The binder covers a surface of a DRBM domain-containing protein that falls into two patches. One, from the N-terminal part of the target, combines helices, a loop and a short stretch of strand, with hydrophobic side chains next to a lysine and an arginine. The other, from the C-terminal helices and the loop between them, is rich in leucines and bordered by mostly acidic residues.

Target sequence: MNAKGDLIARLLGLGLGTPTFDAAGDGPPHDRTFRVTVTAGGRVLGEGAGRSKRDAERAAAEAALRALDGDREDDEDGAQEDEGAPEAPTGRWPIYAAVLEGALEAALELAGDDASLDDVRQDAARLYRDLLSDLGHGPE

The starting design is a three-helix minibinder of 93 residues: SQAEREAAEEIRKLQKSVEDLAEDAREIAQEKFDRGEISRDDFEIFLQLIRIAWRQYVRLRREFRQGGSLAVIRERLIRIVAAFIKVIEMLDQ

A model of the two together, with the target as the first chain:
């Protein structure tokens, strides 16, 4: 779970400002401990510790998320149901790097919170083929 | 003005978030590939996604220095933050 990313997204969505992570390491290099404090809007939201900076940041972000959840009003979440993608076209498609990059970009932007790399890859491939088909290109 | 100064400061904090998340994404992808947790094909796609988002960030950073619209720059930076967060989430799967 990406607690650092979740906290950043949550705070931006709530309009509470961009968090700042302040880390300090302690101890010898082979036994170093890191402590991280996360602050937003001038207020300390959480603290964490770990053997690496990344672990300490994750712990601090988790603490901050728990604090935000404890103060949270009731939310409504709808279950997201997705049908499977249309059947993939067969045949060999030409490679246009710029169009493929645009399709990847669009697929990533449209990806849901629970999308896998395979989901993004499949969506990008479908967008790519649709764009080429619209432009008069197709399987060779 | 004070409002413009505050908007610019928020933009600089967003820039830092993008830079930190991009570094995290690159490090996680490399570590998972080195440990055999993701395939070479997946690793290359992750690097491509990171590169695409980073290029968008570099263009936006130039626009900020050239005096572009602070509101537009802020909104686009938030999308880039979201893009890097999604990459990291996919890596954690």
């Amino acid at each position: 779970m990406n607690a650092k990313g979740d906290l950043i997204a949550r705070l931006l969505g709530l309009g509470l400002g961009t968090p700042t992570f302040d880390a300090a390491g302690d101890g010898p290099p082979h036994d170093r401990t890191f402590r991280v404090t996360v602050t937003a809007g001038g207020r300390v939201l959480g603290e964490g510790a770990g053997r690496s900076k990344r672990d300490a940041e994750r712990a601090a972000a988790e603490a901050a998320l728990r604090a935000l959840d404890g103060d949270r009003e009731d939310d409504e979440d709808g279950a997201q149901e997705d049908e499977g993608a249309p059947e993939a076209p067969t045949g060999r498609w030409p490679i246009y790097a710029a169009v493929l990059e645009g399709a990847l970009e669009a697929a990533l932007e449209l990806a849901g919170d629970d999308a896998s790399l395979d989901d993004v890859r499949q969506d990008a491939a479908r967008l790519y083929r649709d764009l080429l088909s619209d432009l008069g290109h197709g399987p060779e | 003005s004070q409002a413009e100064r505050e908007a610019a400061e928020e933009i600089r904090k967003l820039q830092k978030s993008v830079e930190d998340l991009a570094e995290d994404a690159r490090e996680i992808a490399q570590e998972k590939f080195d440990r055999g947790e993701i395939s070479r094909d997946d690793f290359e796609i992750f690097l491509q996604l990171i590169r695409i988002a980073w290029r968008q960030y570099v263009r936006l950073r130039r626009e900020f220095r050239q005096g572009g619209s602070l509101a537009v720059i802020r909104e686009r930076l938030i999308r880039i933050v979201a893009a890097f967060i999604k990459v990291i989430e996919m890596l954690d799967q």

Its first helix lies along the N-terminal patch, its second lies along the C-terminal patch, and its third reaches both. Every structure and outcome here is a computed prediction, with no binding measurement behind it. Each trial mutates the parent, meaning the best design up to that point, and is compared with it.

Trial 1 puts aspartate in place of Glu31, a residue of the binder's first helix that forms a salt bridge with target Arg54. The variant scores level with the parent. The shorter acid hardly reaches Arg54, while a salt bridge appears elsewhere between binder Arg79 and target Glu109. Binder Glu27 also pairs with that target arginine, which may make the bridge from position 31 dispensable. The parent stays as it is.

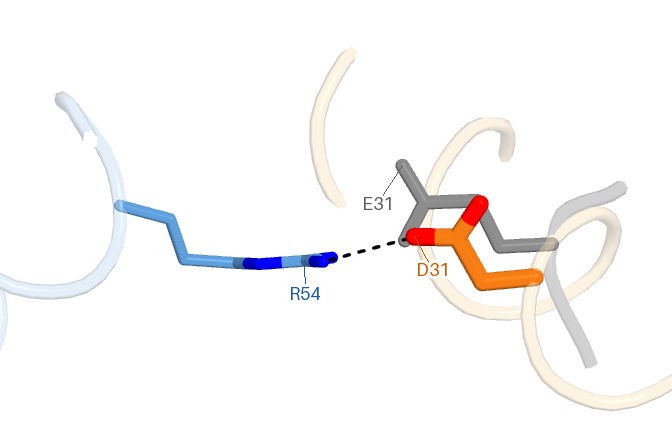
Aspartate in place of Glu31 near target Arg54, with the old side chain in gray, the new one in orange and the target residue in blue. These views use one predicted model apiece and draw its polar contacts as dashes; the text follows the consensus of the predictions, so the two can differ.

Trial 2 places aspartate at Ser69, in a binder loop that has no lasting contact with the target. The prediction is essentially unchanged, and serine stays. The aspartate finds no partner either. Binder Arg51 gains a salt bridge to target Glu101, with no evident link to the mutation.

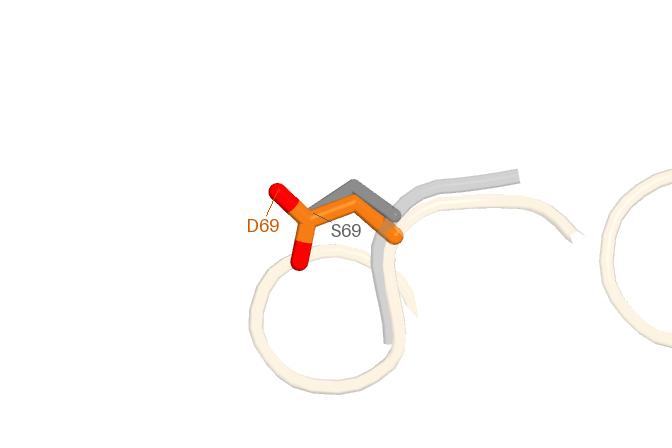
Aspartate in place of Ser69, with no target residue near enough to draw.

In trial 3, leucine takes the place of Ile45 in the second helix, where the isoleucine rests against target Leu117 and Arg121. The modelled interface improves. Leucine keeps both contacts and also reaches target Leu104. The two side chains are the same size, so the benefit probably comes from shape: leucine branches farther from the backbone, which may fit the space between the target leucines better. This variant becomes the parent.

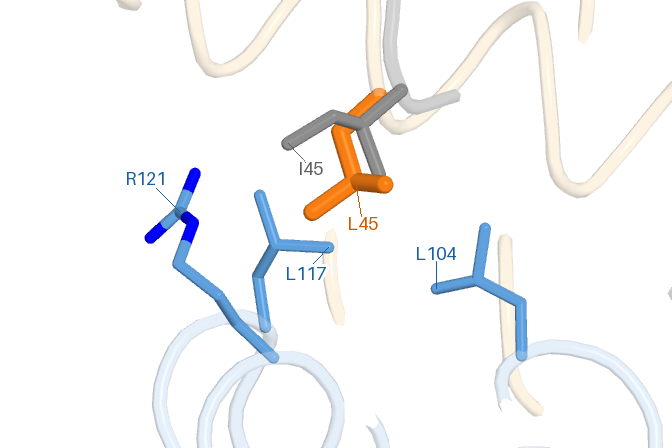
Leucine in place of Ile45, with target Leu104, Leu117 and Arg121.

Trial 4 tries leucine in place of Ser17, which sits in the first helix and only grazes target Ile8 and Thr18. The result is a large predicted gain. Leu17 nestles against target Ile8, Thr18, Pro19 and Phe21, and its neighbours engage more closely too. Binder Glu10 adds a hydrogen bond to the backbone of target Thr18, binder Leu14 packs against the same threonine, and binder Lys13 meets target Thr20. The leucine seems to fill a hydrophobic hollow that serine is too small and polar to occupy. It is carried forward along with Leu45.

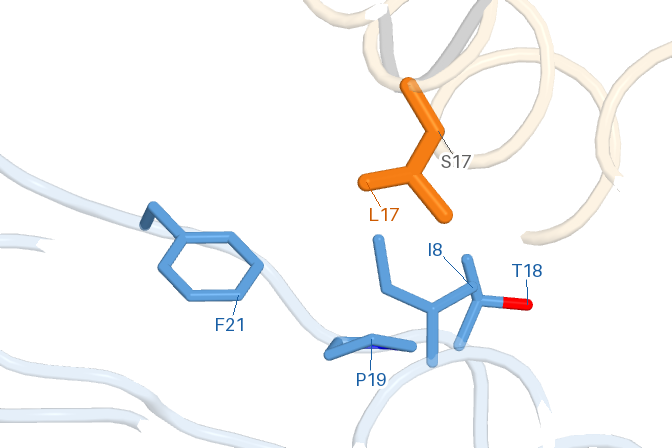
Leucine in place of Ser17, with target Ile8, Thr18, Pro19 and Phe21.

Trial 5 makes two mutations in the second helix: tyrosine in place of Phe46, which lies against target Leu117, and arginine in place of Gln56, which touches and hydrogen-bonds to target Glu105. Together they bring neither a predicted gain nor a loss. Tyr46 keeps the leucine contact and Arg56 forms a salt bridge with the glutamate, while binder Leu49, Ala83 and Gln93 lose their packing against target Val120, Leu108 and Ser116, respectively. Each new residue may simply be doing its predecessor's job. Neither is kept.

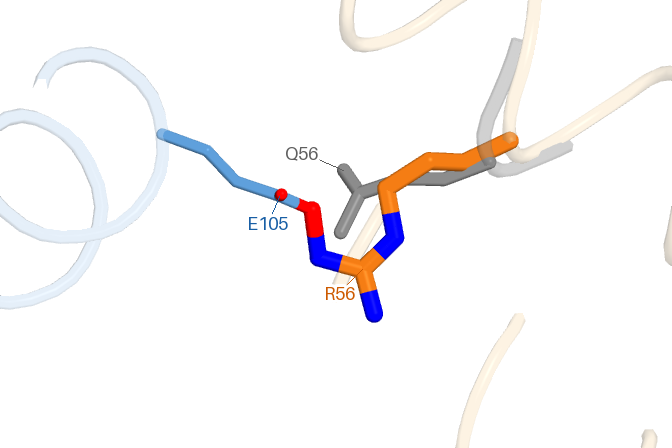
Arginine in place of Gln56, with target Glu105.

Trial 6 puts glutamine in place of Arg55, the second helix's salt-bridge partner for target Glu101. The modelled interface holds steady. Glutamine makes only a glancing contact with Glu101, but binder Arg51 now pairs with that acid and may cover for the missing charge. The parent keeps Arg55.

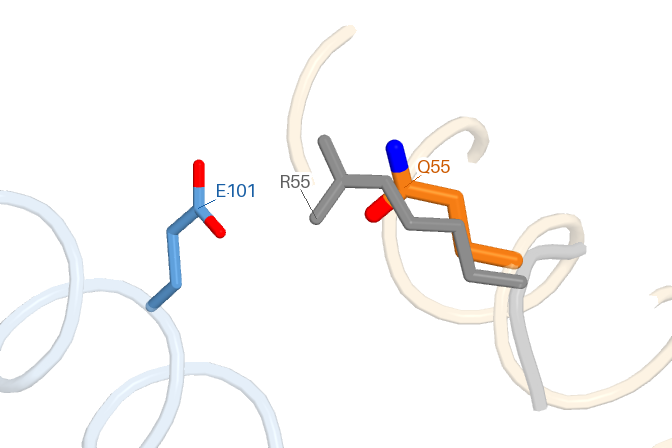
Glutamine in place of Arg55, with target Glu101.

Trial 7 has phenylalanine in place of Ile85, a third-helix residue that sits on target Gly5 and Ile8. This variant scores far below the parent and is dropped. The phenylalanine holds no stable contact, and in the binder's first helix Glu10 loses its hydrogen bonds to target Thr18 and Lys13 leaves target Thr20. A glycine lets a neighbouring helix come very close, so the ring probably lacks room there and disturbs the fit across the patch.

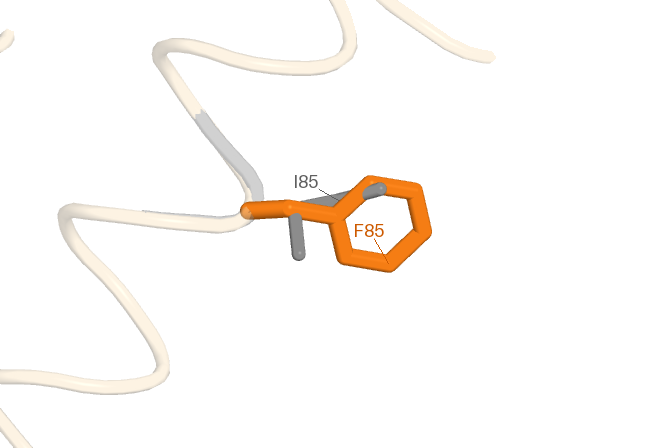
Phenylalanine in place of Ile85, with the old binder laid onto the new pose and no target residue close enough to draw.

In trial 8, serine stands in place of Arg59, a second-helix residue with no consistent target contact. The variant scores about the same as the parent and is not adopted. Serine is equally unengaged, suggesting that the interface has little use for the length or charge of arginine here.

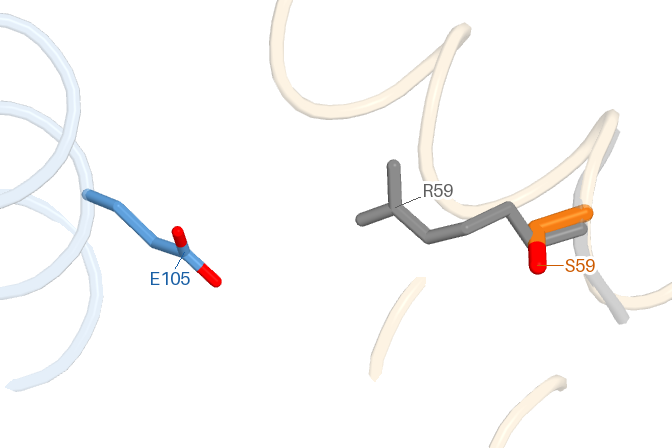
Serine in place of Arg59, with target Glu105.

Trial 9 combines leucine in place of Asp42 with lysine in place of Ile52, both in the second helix. Asp42 touches target Leu117 and forms a salt bridge with target Arg121, though it lies near the like charge of target Asp118. Ile52 packs against target Glu101, Leu104 and Glu105. The outcome is a predicted tie, but the binder shifts on the target. Leu42 now meets target Asp130, Lys52 just brushes target Leu110, and binder Leu45 and Phe46 come away from target Leu117, with Leu45 also leaving Arg121. Because the pose differs, the tie says little about how either mutation suits the original site. The parent is retained.

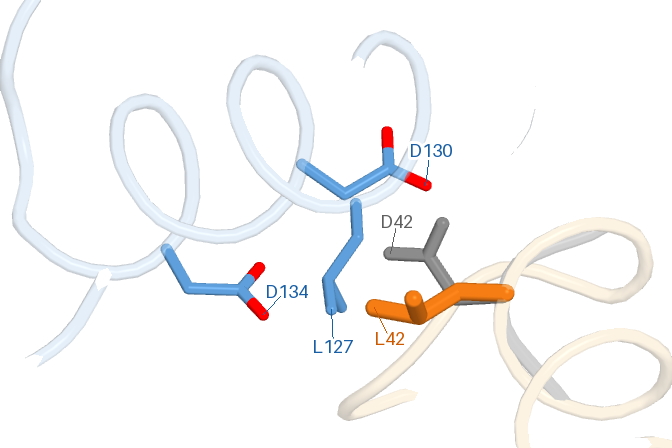
Leucine in place of Asp42, with target Leu127, Asp130 and Asp134 and the old binder laid onto the new pose.

Trial 10 puts histidine in place of Leu14, which packs from the first helix against target Leu12 and Thr18. The modelled interface deteriorates. Histidine stays against Thr18 and even hydrogen-bonds to it, but gives up Leu12, and the salt bridge between binder Glu27 and target Arg54 also goes. The new polar bond apparently does not repay the lost contacts, and leucine stays.

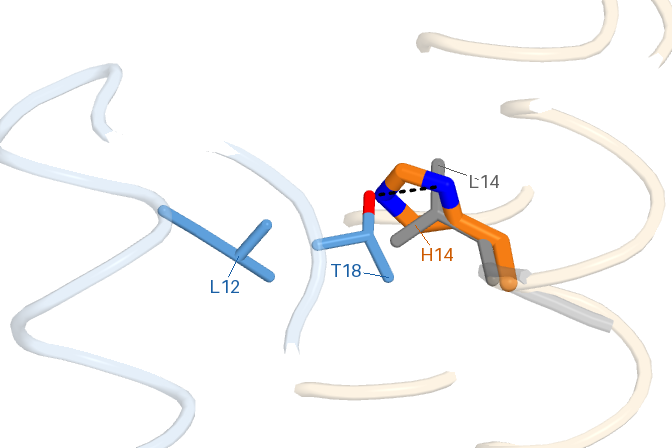
Histidine in place of Leu14, with target Leu12 and Thr18.

Trial 11 tests phenylalanine in place of the binder's Leu21, farther along the same helix and in contact with target Ile8. A large predicted loss follows. The ring lies against target Lys4 instead of Ile8, while binder Leu17 loses target Pro19 and binder Leu49 loses target Val120. Hydrophobic character alone seems insufficient, since the bulkier, flat side chain probably cannot sit where leucine does. The mutation is discarded.

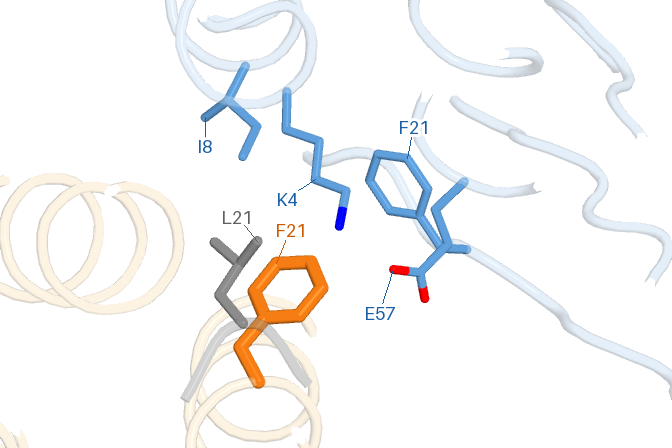
Phenylalanine in place of binder Leu21, with target Lys4, Ile8, Phe21 and Glu57.

Trial 12 has glutamate in place of Asp41, a second-helix residue at the edge of contact with target Arg121. The prediction hardly moves, and the parent stands. The longer acid gets no better hold on the arginine. Binder Leu49 again loses target Val120, so that contact alone is unlikely to explain the previous trial's result.

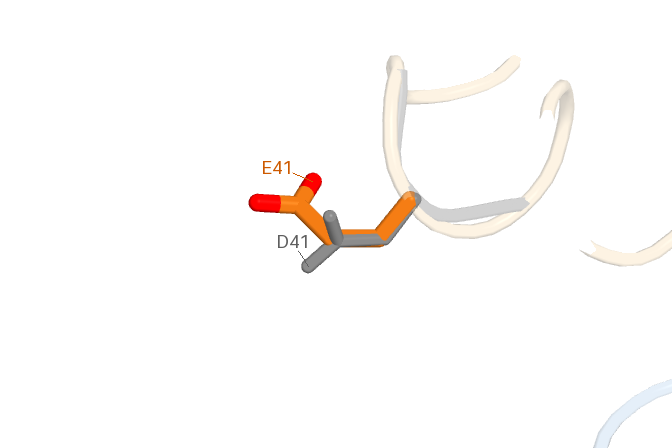
Glutamate in place of Asp41, with no target residue within drawing range.

In trial 13, arginine takes the place of Leu17, the first-helix residue that touches target Ile8, Thr18, Pro19 and Phe21. The modelled interface deteriorates sharply. Arginine finds no steady partner, the pose shifts, and binder Glu10 and Lys13 lose their hold on target Thr18. A long, charged side chain is probably too costly to bury in this largely nonpolar hollow. Leucine, which scores far above both serine and arginine here, remains.

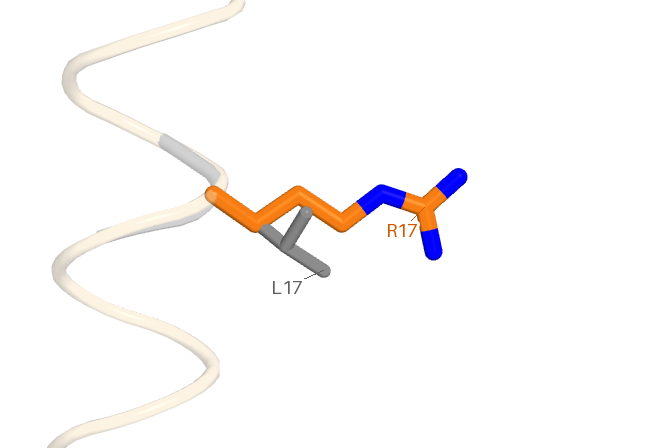
Arginine in place of Leu17, with the old binder laid onto the new pose and no target residue near enough to show.

Trial 14 puts tyrosine in place of Ile52, which lies against target Glu101, Leu104 and Glu105. The variant scores on a par with the parent and is not kept. Tyrosine makes no lasting contact, the binder shifts, and its Asp42 moves away from target Leu117, Asp118 and Arg121. Both trials that replace Ile52 change the pose, hinting that isoleucine helps seat the second helix. The contacts do not explain why the move costs nothing.

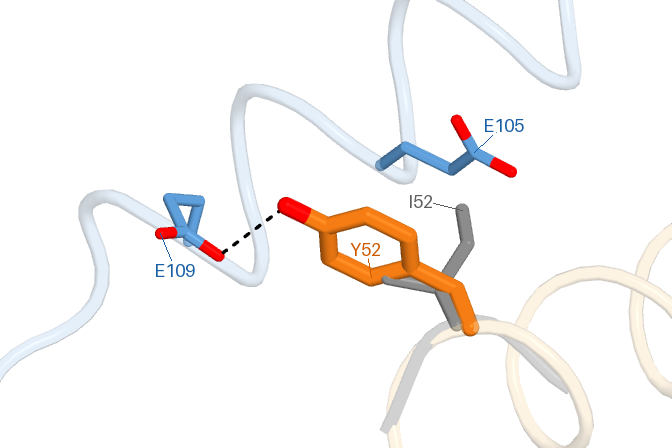
Tyrosine in place of Ile52, with target Glu105 and Glu109 and the old binder laid onto the new pose.

Trial 15 reverses a charge in the first helix, with arginine in place of Glu27, a salt-bridge partner of target Arg54. It scores below the parent. The bridge is gone and Arg27 has no stable contact in exchange, plausibly because the two positive side chains avoid each other. Glutamate is retained.

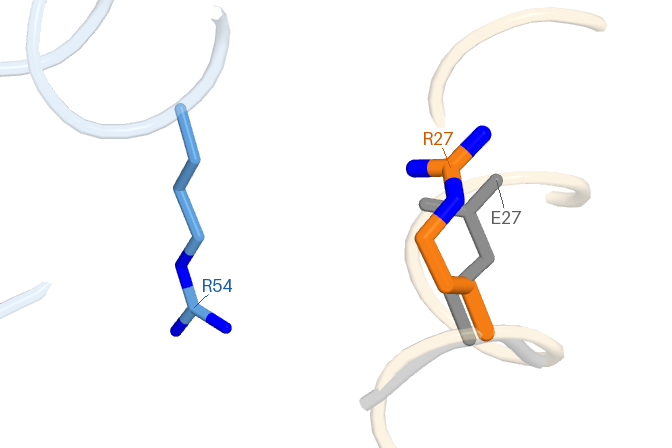
Arginine in place of Glu27, with target Arg54.

Trial 16 pairs lysine in place of Glu10 with valine in place of Ile28, both in the first helix. Glu10 hydrogen-bonds to the side chain and backbone of target Thr18, whereas Ile28 only skims target Arg54 in this parent. The predicted loss is large, and neither mutation is kept. Lys10 scarcely reaches the threonine, Val28 remains marginal, and binder Lys13 loses target Thr20. Lysine cannot accept hydrogen bonds as glutamate does, which makes it the likelier cause, but the two mutations are not tested separately.

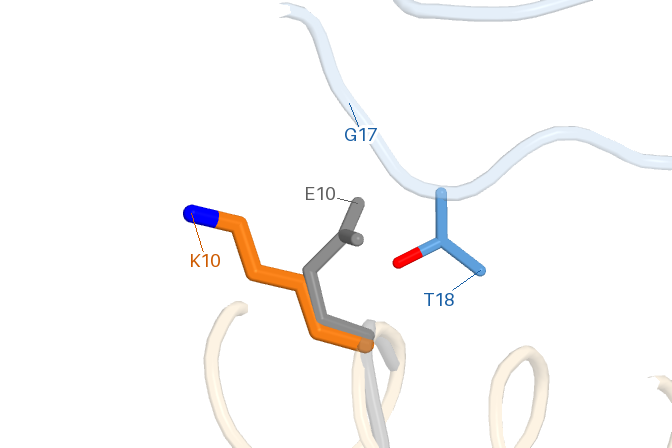
Lysine in place of Glu10, with target Gly17 and Thr18.

Trial 17 tries serine in place of Gln56, which packs against target Glu105 and hydrogen-bonds to it. The modelled interface is no better and no worse, so glutamine stays. Serine keeps a hydrogen bond without the packing. Taken with the arginine of trial 5, this suggests that polar side chains of quite different lengths can serve here.

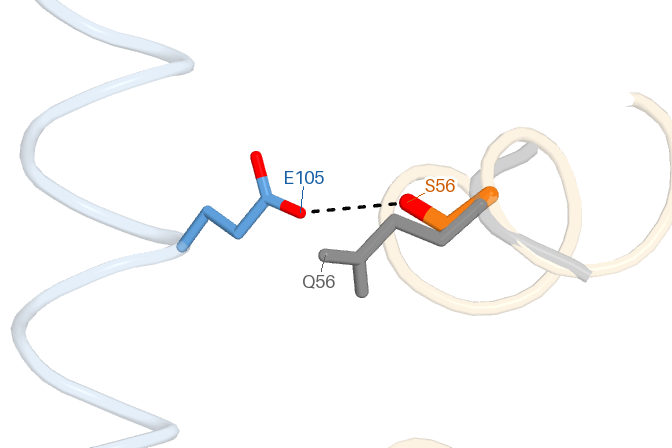
Serine in place of Gln56, with target Glu105.

Trial 18 puts serine in place of Asp20 in the first helix and asparagine in place of Glu89 in the third. Asp20 has only a faint contact with target Lys4, and Glu89 sits close to another acid, target Asp6. The variant scores above the parent, and both mutations are carried forward. Ser20 hydrogen-bonds to target Lys4, Asn89 hydrogen-bonds to target Asn2, and binder Ile88 packs against Asn2 as well. Relief of charge repulsion and the new hydrogen bonds may all contribute, and neither mutation can be credited alone.

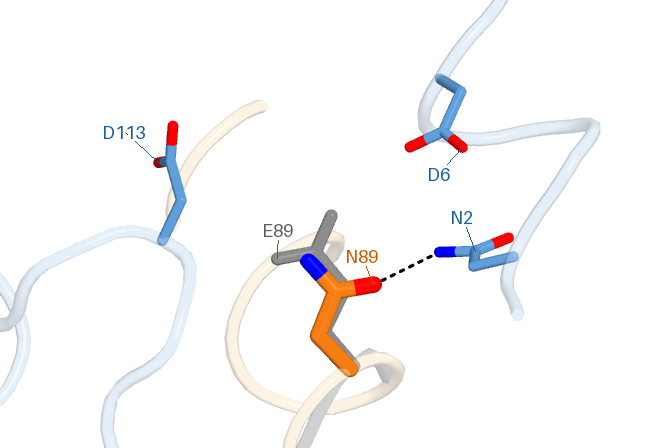
Asparagine in place of Glu89, with target Asn2, Asp6 and Asp113.

The best design overall is the variant from trial 18, which differs from the start by Leu17, Ser20, Leu45 and Asn89. It scores far above the starting design, and its interface is predicted with confidence.

Final sequence: SQAEREAAEEIRKLQKLVESLAEDAREIAQEKFDRGEISRDDFELFLQLIRIAWRQYVRLRREFRQGGSLAVIRERLIRIVAAFIKVINMLDQ

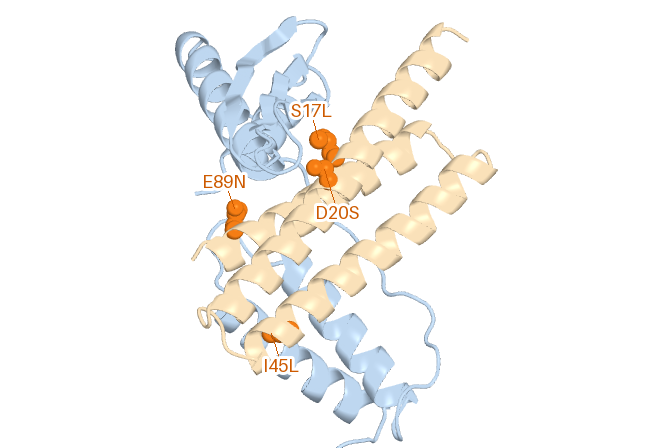
The whole final complex, with the target in pale blue, the binder in pale orange and the side chains that differ from the start as orange spheres.

Against this target, the predictions chiefly favor medium-sized aliphatic side chains on the patch around target Ile8, Leu12, Pro19 and Phe21. On the binder that means leucine at position 17, supported by leucines at 14 and 21 and isoleucine at 85. On the C-terminal patch they prefer leucine to isoleucine at binder position 45, facing target Leu104 and Leu117. Isoleucine at 52 appears to help preserve the pose, although variants without it score about the same.

Around that core, the predictions favor glutamate at binder position 27 for target Arg54 and, on the evidence of paired mutations only, a hydrogen-bond acceptor at 10 for target Thr18 and neutral polar residues at 20 and 89. Binder positions 31, 41, 46, 55, 56, 59 and 69 tolerate the replacements tried, without benefit. The choices to avoid, by the same predictions, are phenylalanine at 21 or 85, histidine at 14, a small polar or long charged residue at 17, and a positive charge at 27 or, probably, at 10.